User: The target is a DUF123 domain-containing protein from Thermoprotei, possibly just one domain of it.

Target sequence: MLSLCEIVARLEDALMGVKGSYLLFICCSGDVSVRTKRRSFFVDKGLYVYVGSGWGTGGVLARLRRHACISGRPFWHIDFLLRSGCTPVGFSVLPSAREREVAAALSGMHSYVTGFGCSDDPGSPSHLFAVKNIFGVYSSLAERGLTPGLTIMLGECL

Starting nanobody, numbered sequentially along the chain: QVQLVESGGGSVQAGGSLRLSCVASGDTFSKYNFGWFRQAPGKEREGVAALLPSYDITYYADSVKGRFTVSLDNAKNTVYLQMNSLKPEDTALYYCAAQNEERGLYIFIPIGYYWGQGTQVTVSA

Here is the predicted structure of the unmutated complex.
Amino acid sequence: MLSLCEIVARLEDALMGVKGSYLLFICCSGDVSVRTKRRSFFVDKGLYVYVGSGWGTGGVLARLRRHACISGRPFWHIDFLLRSGCTPVGFSVLPSAREREVAAALSGMHSYVTGFGCSDDPGSPSHLFAVKNIFGVYSSLAERGLTPGLTIMLGECL
Amino acid sequence: QVQLVESGGGSVQAGGSLRLSCVASGDTFSKYNFGWFRQAPGKEREGVAALLPSYDITYYADSVKGRFTVSLDNAKNTVYLQMNSLKPEDTALYYCAAQNEERGLYIFIPIGYYWGQGTQVTVSA
């Protein structure tokens, strides 16, 4: 069975050079307390979607590889979450999308973990949203004219 | 547009095997990625196996890993699901699904798929 890490590796050619935003789908099989360098977050059991930026060097591929493989030293809030008992279970790529627009599309339709991952996006209450299922996520995106590209969802959450 | 016809379902005792077939027609077979989904009574449709030929990816739900194998035959425009060591929990209506990889790639997400009519698999204890 392929891990999400191995799947990202096999999708390298399709992901290489892509800039924009991504969604990371995360399954928390129990309640977790996420301690970062400056803050603590409480994350209830459930399915989550994290909005991330792939506009930097390495693009979406570098970020997805980091998350899927849980690699490197933890730095972003998401890095600590993925080490606290929540598991990445899929992703969607949004080429050329800005993360604040993606976060805005999800705000107001979904519960969120206040202050998570959005220090560079002060207009957003969060970049980590609690979702019932992925259809609600895509419905919210479609209402804002945002169309996900390459999407991988592995296994079942909950 | 692609059309899918499943066959090979039936009744079998626990521990038995079945092979499902899905014949694709009406479009170029090589444009598509394929998946098998199933729906048990009172449950939501769930992904079982996926085949993304362009990326050399086969992927399986944890509940069937090591027991089921997805494959294809390009000459026959056919996708197969070999199901071994069947359990009563595998009882469901099984669907073949196809998605045009140029329009996006979705694994186990029922977006952008063309669907067959389904074939019933029943596994008795």
């Amino acid at each position: 069975m392929l891990s999400l890490c191995e799947i990202v590796a096999r999708l390298e050619d399709a992901l290489m050079g892509v800039k924009g935003s991504y969604l990371l789908f995360i399954c928390c099989s129990g309640d977790v307390s996420v301690r970062t360098k400056r803050r603590s977050f409480f994350v209830d059991k459930g399915l989550y979607v994290y909005v991330g930026s792939g506009w930097g060097t390495g693009g979406v591929l570098a970020r997805l590889r980091r998350h899927a493989c849980i690699s490197g030293r933890p730095f972003w809030h998401i890095d600590f979450l993925l080490r606290s008992g929540c598991t990445p279970v899929g992703f969607s790529v949004l080429p050329s999308a800005r993360e604040r627009e993606v976060a805005a599309a999800l705000s107001g339709m979904h519960s969120y973990v206040t202050g998570f991952g959005c220090s560079d996006d002060p207009g957003s209450p969060s970049h980590l949203f609690a979702v019932k299922n992925i259809f609600g996520v895509y419905s919210s995106l479609a209402e804002r004219g945002l169309t996900p590209g390459l999407t991988i969802m592995l296994g079942e959450c909950l | 547009q692609v059309q899918l016809v499943e066959s090979g379902g039936g009744s079998v005792q626990a521990g038995g095997s079945l092979r499902l077939s899905c014949v694709a027609s009406g479009d170029t077979f090589s444009k598509y990625n394929f998946g098998w989904f199933r729906q048990a009574p009172g449950k939501e449709r769930e992904g079982v196996a996926a085949l993304l030929p362009s990326y050399d990816i086969t992927y399986y739900a944890d509940s069937v890993k090591g027991r089921f194998t997805v494959s294809l035959d390009n000459a026959k425009n056919t996708v197969y699901l070999q199901m071994n060591s069947l359990k009563p929990e595998d009882t469901a209506l099984y669907y073949c699904a196809a998605q045009n990889e140029e329009r996006g790639l979705y694994i186990f997400i029922p977006i952008g798929y063309y669907w067959g009519q389904g074939t019933q698999v029943t596994v008795s204890a």

All structures and binding outcomes here are computed predictions, not measurements.

Does Y106R weaken binding?

Advisor: No, predicted binding looks unaffected. The starting design has no reliable pose to compare with. In the candidate, CDR3 residue Arg106 hydrogen-bonds to the backbone of target Pro148, but this brings no clear benefit, and the start remains the working design.

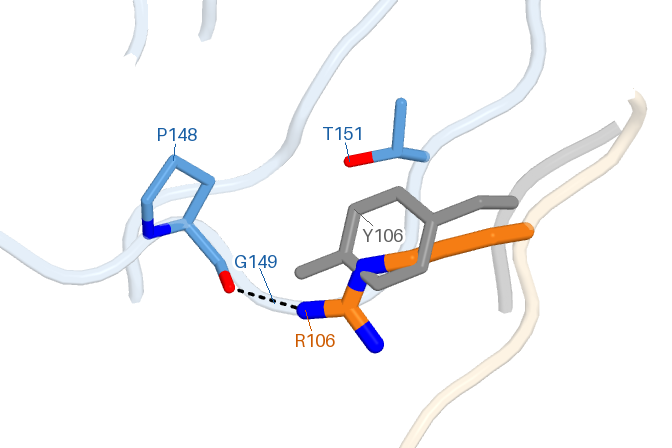
Y106R near target Pro148, Gly149 and Thr151, with the old side chain gray, the new one orange and target residues blue. Throughout, dashed lines are the polar contacts of just the one model drawn; the text follows the consensus of the predictions, so the two can differ.

User: Would you keep the L105I candidate or drop it?

Advisor: Keep it; predicted binding improves, making this the working design. A credible pose emerges, with CDR3 residue Ile105 packing against target Ile152 and forming backbone hydrogen bonds with Thr151 and Met153. Isoleucine branches close to the backbone and favors extended conformations, which may help the loop pair with this target strand.

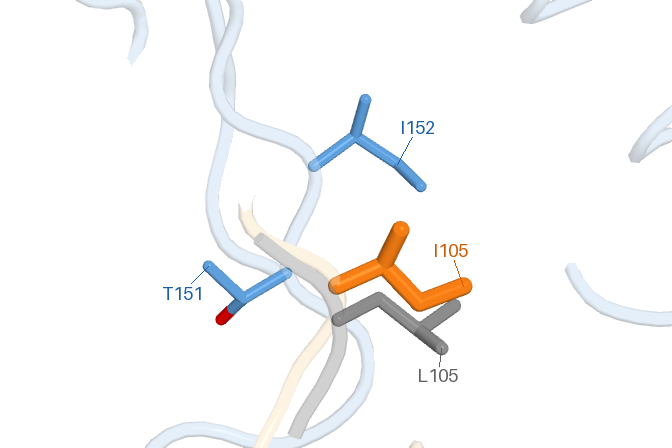
L105I near target Thr151 and Ile152, with the old binder laid onto the new pose.

User: Is I109N a gain or a loss for binding?

Advisor: A predicted loss, so Ile109 stays. This CDR3 residue lies against target Met153 and Leu154, whereas with Asn109 the binder has no dependable placement. A polar amide is probably a poor partner for those hydrophobic side chains.

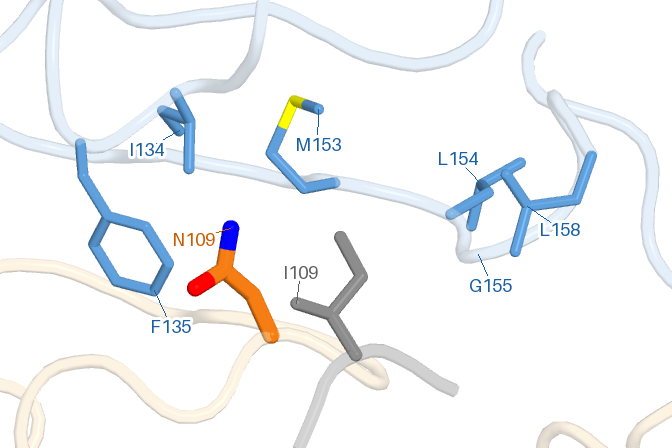
I109N near target Ile134, Phe135, Met153 and Leu154.

User: What is the expected effect of Y106D?

Advisor: It is expected to diminish binding sharply, and is dropped. In the working design, Tyr106 rests on target Ile134, Thr151 and Met153; with Asp106, the pose becomes uncertain. A short, negatively charged side chain cannot cover that largely nonpolar patch and may be costly to shield from water.

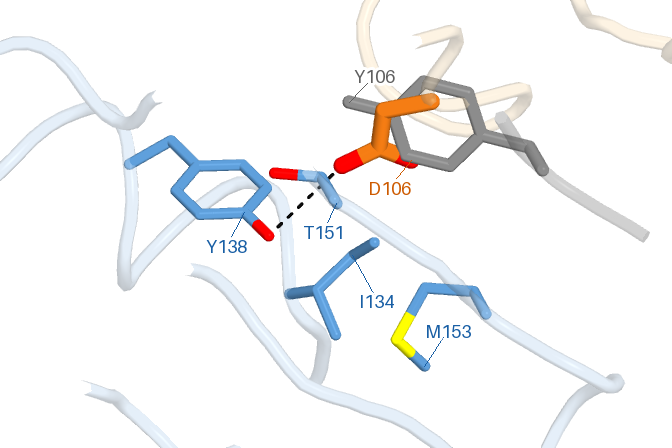
Y106D near target Ile134, Tyr138, Thr151 and Met153.

User: Does I105W weaken or strengthen the association with the target?

Advisor: It weakens it in the prediction, so Ile105 stays. The backbone pairing with target Thr151 and Met153 and the packing on Ile152 give way to an unreliable pose. Tryptophan is hydrophobic too, but its broad ring may not fit beside the strand.

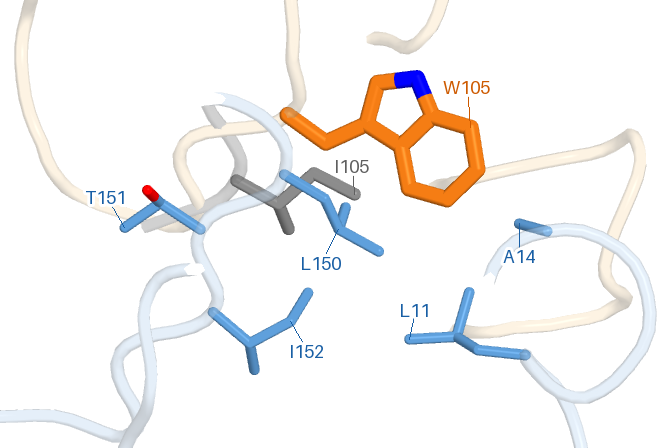
I105W near target Leu11, Ala14, Leu150, Thr151 and Ile152.

User: Is binding better after Y106R, now with Ile105 present, or not?

Advisor: Better, yes, as modelled, and this becomes the working design. Arg106 gives up the tyrosine's packing on target Ile134, Thr151 and Met153, and only grazes Pro148, Gly149 and Thr151.

The interface rearranges around it. In CDR2, Tyr55 now packs on target Ala14 and Asp56 forms a salt bridge with target Arg10. Against that, binder Ile105 loses its Ile152 packing and its backbone bond to Met153, binder Ile107 loses its backbone bond to Gly155, and framework Glu46 comes near the like-charged target Glu156. The benefit plausibly comes from the new fit as a whole. Since this substitution was neutral earlier, its value appears to depend on its neighbor.

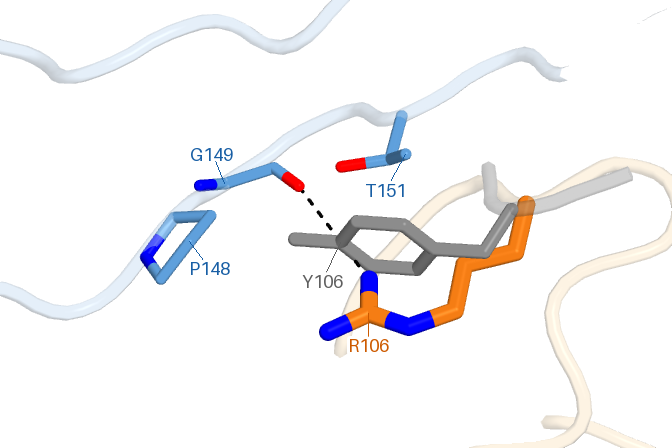
Y106R near target Pro148, Gly149 and Thr151, with the old binder laid onto the new pose.

User: Does P110F weaken binding?

Advisor: Yes, it is predicted to weaken it greatly, so Pro110 stays. This CDR3 proline sits against target Phe135, and with Phe110 no trustworthy pose remains. Proline offers a compact nonpolar surface and restrains the backbone; phenylalanine may both crowd the contact and loosen the loop.

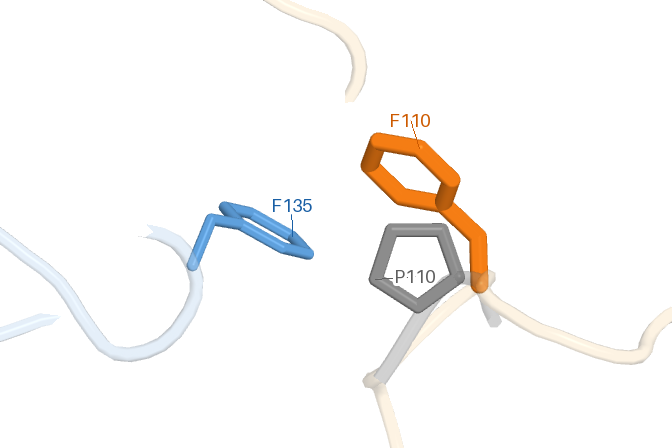
P110F beside target Phe135.

User: Would you keep the I109V candidate or drop it?

Advisor: Keep it; computed binding improves, and Val109 enters the working design. It touches the same target residues that Ile109 does in the current pose: Ile134, Thr151 and Met153. Meanwhile, binder Arg106 gains packing on Thr151. Valine keeps the branched, hydrophobic character with one carbon fewer, perhaps letting the loop settle closer.

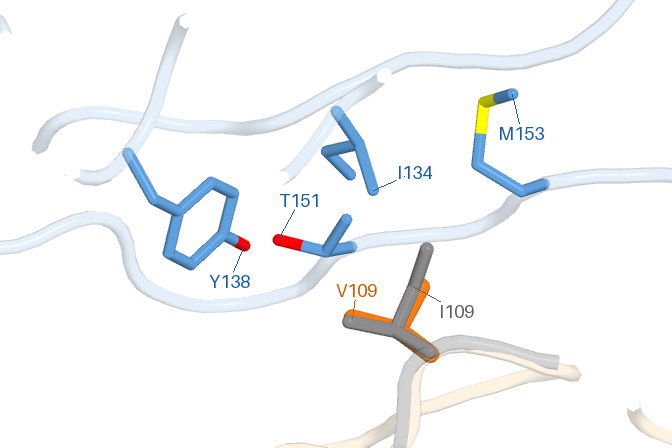
I109V near target Ile134, Tyr138, Thr151 and Met153.

User: Is going back to leucine with I105L a gain or a loss?

Advisor: A large predicted loss, so it is dropped. Ile105 now packs on target Leu11 and Leu150 and pairs with the Thr151 backbone. Leu105 retains the Leu150 contact and the backbone bond but misses Leu11. The two side chains are isomers, so shape seems decisive: isoleucine bridges the target's helix and strand, while leucine reaches only the strand.

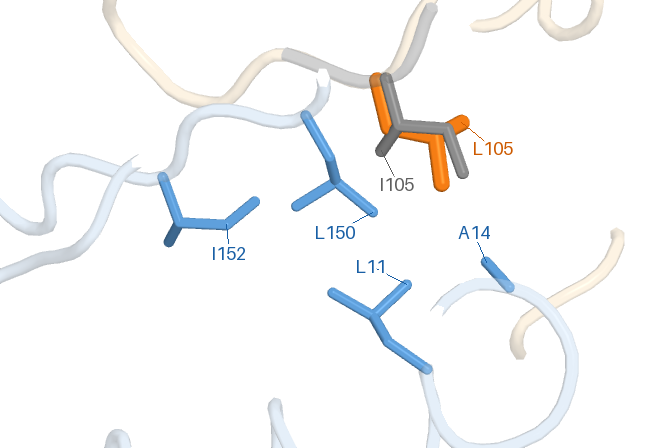
I105L near target Leu11, Ala14, Leu150 and Ile152.

User: What is the expected effect of V109Q?

Advisor: It is expected to diminish binding severely, and Val109 stays. Valine nestles against target Ile134, Thr151 and Met153, but Gln109 leaves the binder without a convincing pose. Both amides tried here fare badly, suggesting that this spot needs a compact nonpolar group.

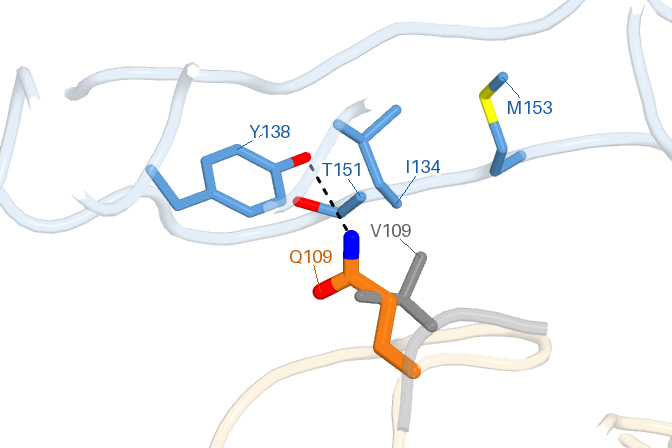
V109Q near target Ile134, Tyr138, Thr151 and Met153.

User: Does Y59M weaken or strengthen the association?

Advisor: It weakens the modelled association and is not carried forward. Tyr59, in CDR2, spans target Met1, Leu2, Ile7 and Leu154. Met59 holds only Leu2 and Ile7, and binder Ile105 also loses its contact with Leu11. A slender, flexible chain apparently covers this wide hydrophobic patch less well than a flat ring.

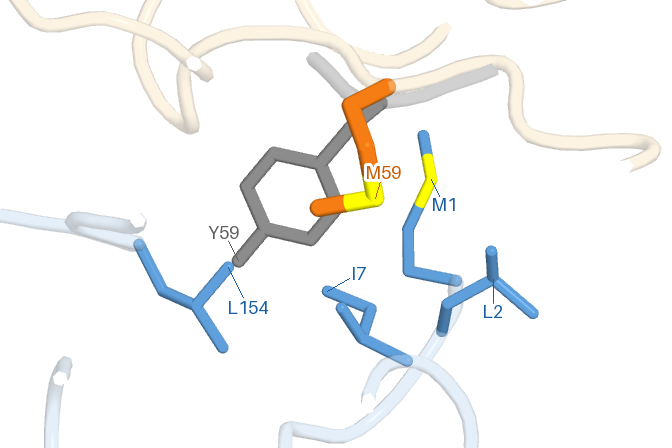
Y59M near target Met1, Leu2, Ile7 and Leu154.

User: Is binding better after Y55H+Y59R, or not?

Advisor: No, it is predicted to be far worse, so both tyrosines stay. Tyr55 packs on target Leu11 and Ala14, while His55 keeps only Leu11. Arg59 touches target Leu154 and hydrogen-bonds to its backbone, but gives up the tyrosine's contacts with Met1, Leu2 and Ile7. Binder Arg106 also gains a hydrogen bond to the Pro148 backbone. The new bonds seemingly fail to repay the lost hydrophobic packing, though the blame cannot be divided between the two substitutions.

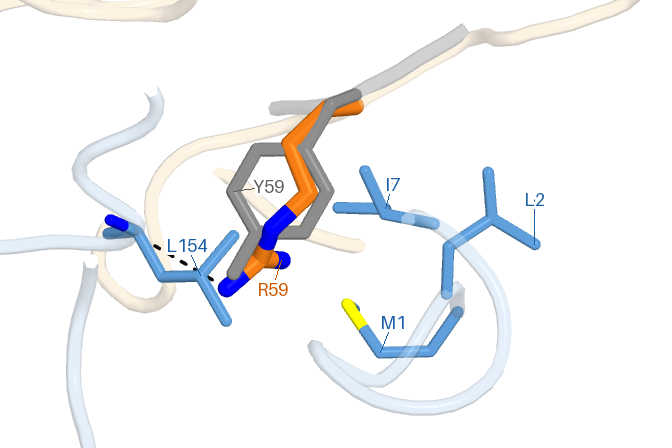
Y59R near target Met1, Leu2, Ile7 and Leu154.

User: Does F108M weaken binding?

Advisor: No, it strengthens predicted binding and joins the working design. In CDR3, Phe108 only skims target Met153 and Gly155, and Met108 just brushes Met153. The gains appear in its neighbors: Val109 adds packing on target Ile152, and Arg106 hydrogen-bonds to the Pro148 backbone. Replacing a rigid, little-used ring with a flexible chain may let the loop seat better.

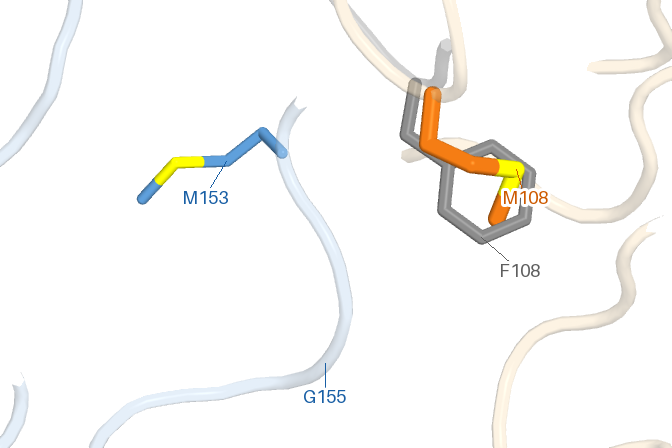
F108M near target Met153 and Gly155.

User: Would you keep the I105N candidate or drop it?

Advisor: Drop it; predicted binding suffers heavily. Ile105 packs on target Leu11 and Leu150 while pairing with Thr151, and Asn105 yields no reliable pose. Asparagine has the same backbone bonding groups, but its polar side chain probably cannot anchor them between two leucines.

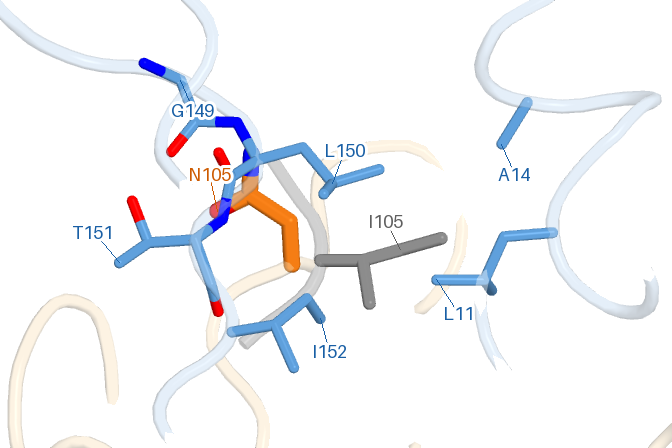
I105N near target Leu11, Ala14, Leu150, Thr151 and Ile152, with the variant laid onto the earlier design's pose.

User: Is I105T a gain or a loss?

Advisor: A large loss in the prediction, so Ile105 remains. With Thr105 the pose is too uncertain to show any of isoleucine's contacts with target Leu11, Leu150 or Thr151. Threonine branches like isoleucine but is shorter and carries a hydroxyl. Taken with leucine, tryptophan and asparagine, this suggests that the site needs branching, size and hydrophobicity to match together.

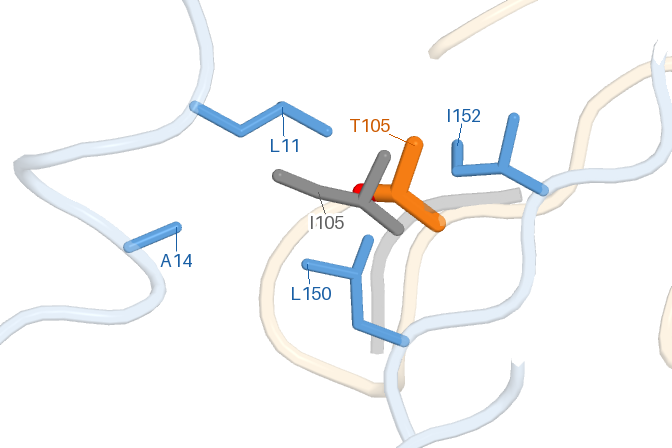
I105T near target Leu11, Ala14, Leu150 and Ile152.

User: What is the expected effect of S54G+Q99E?

Advisor: The pair is expected to enhance binding, and both enter the working design. Neither position 54 in CDR2 nor position 99 in CDR3 holds a steady contact with the target, before or after, and binder Arg106 loses its bond to the Pro148 backbone. The contacts do not explain the gain. An effect on loop shape is possible, but neither substitution can be credited alone.

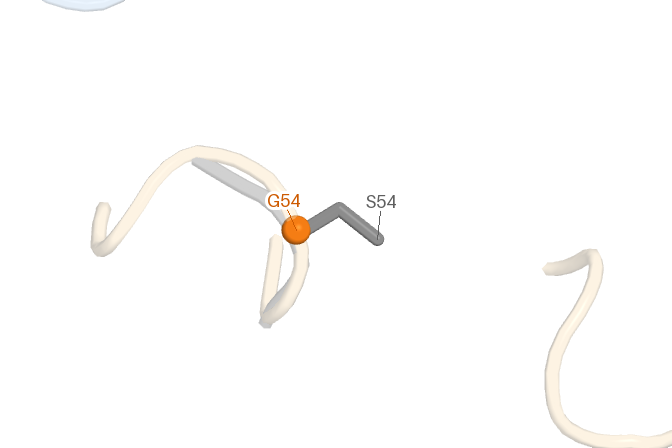
S54G, with no target residue close enough to be drawn.

User: Does D56M weaken or strengthen the association?

Advisor: It does neither in the prediction, so the working design keeps Asp56. Aspartate forms both a salt bridge and a backbone hydrogen bond with target Arg10, while Met56 keeps only the backbone bond. The salt bridge therefore seems dispensable, perhaps because water competes for both charges.

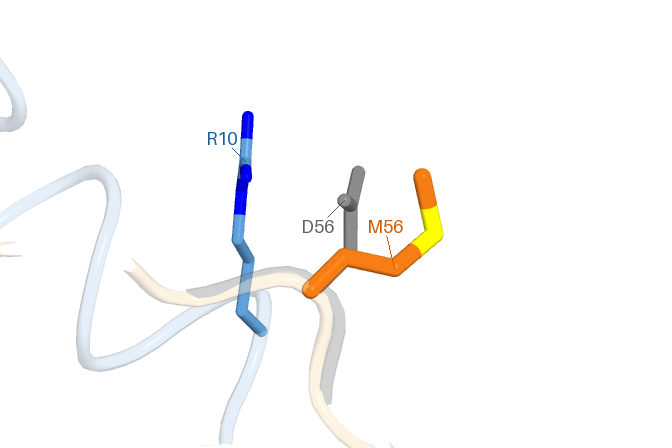
D56M beside target Arg10.

User: Which design is best overall?

Advisor: The one carrying S54G+Q99E+L105I+Y106R+F108M+I109V. It is predicted to bind far better than the start, and its interface is modelled with confidence.

Final sequence: QVQLVESGGGSVQAGGSLRLSCVASGDTFSKYNFGWFRQAPGKEREGVAALLPGYDITYYADSVKGRFTVSLDNAKNTVYLQMNSLKPEDTALYYCAAENEERGIRIMVPIGYYWGQGTQVTVSA

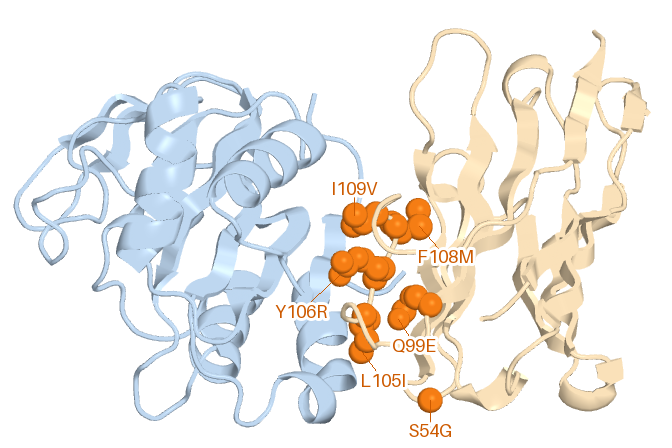
The whole final complex, with the target pale blue, the binder pale orange and side chains that differ from the start as orange spheres.

User: What does this target want from a binder?

Advisor: The predictions favor a CDR3 that pairs with the target's strand and surrounds that pairing with well-fitted hydrophobic side chains. Binder Ile105 makes backbone hydrogen bonds with target Thr151, and Ile107 with Thr151 and Met153. Position 105 favors isoleucine, reaching target Leu11 and Leu150. Position 109 favors a small nonpolar residue, with valine lying against target Ile134, Thr151, Ile152 and Met153. Binder Pro110 and Ile111 cover target Phe135, and Ile111 also reaches Tyr138.

With Ile105 in place, arginine is favored at 106, where it finally packs on target Thr151 and bonds to the Gly149 backbone. Flexible methionine is preferred to phenylalanine at 108.

CDR2 supplies a second hydrophobic surface: Tyr55 on target Leu11 and Ala14, Ile57 on Leu2, Arg10 and Leu11, and Tyr59 on Met1, Leu2 and Leu154. The ring at 59 appears worth keeping, while position 56 accepts either aspartate or methionine. Gly54 and Glu99 are supported only as a pair.

The predictions argue against polar side chains at 105 and 109, leucine or tryptophan at 105, aspartate at 106, phenylalanine at 110, and trading hydrophobic coverage in CDR2 for an extra hydrogen bond.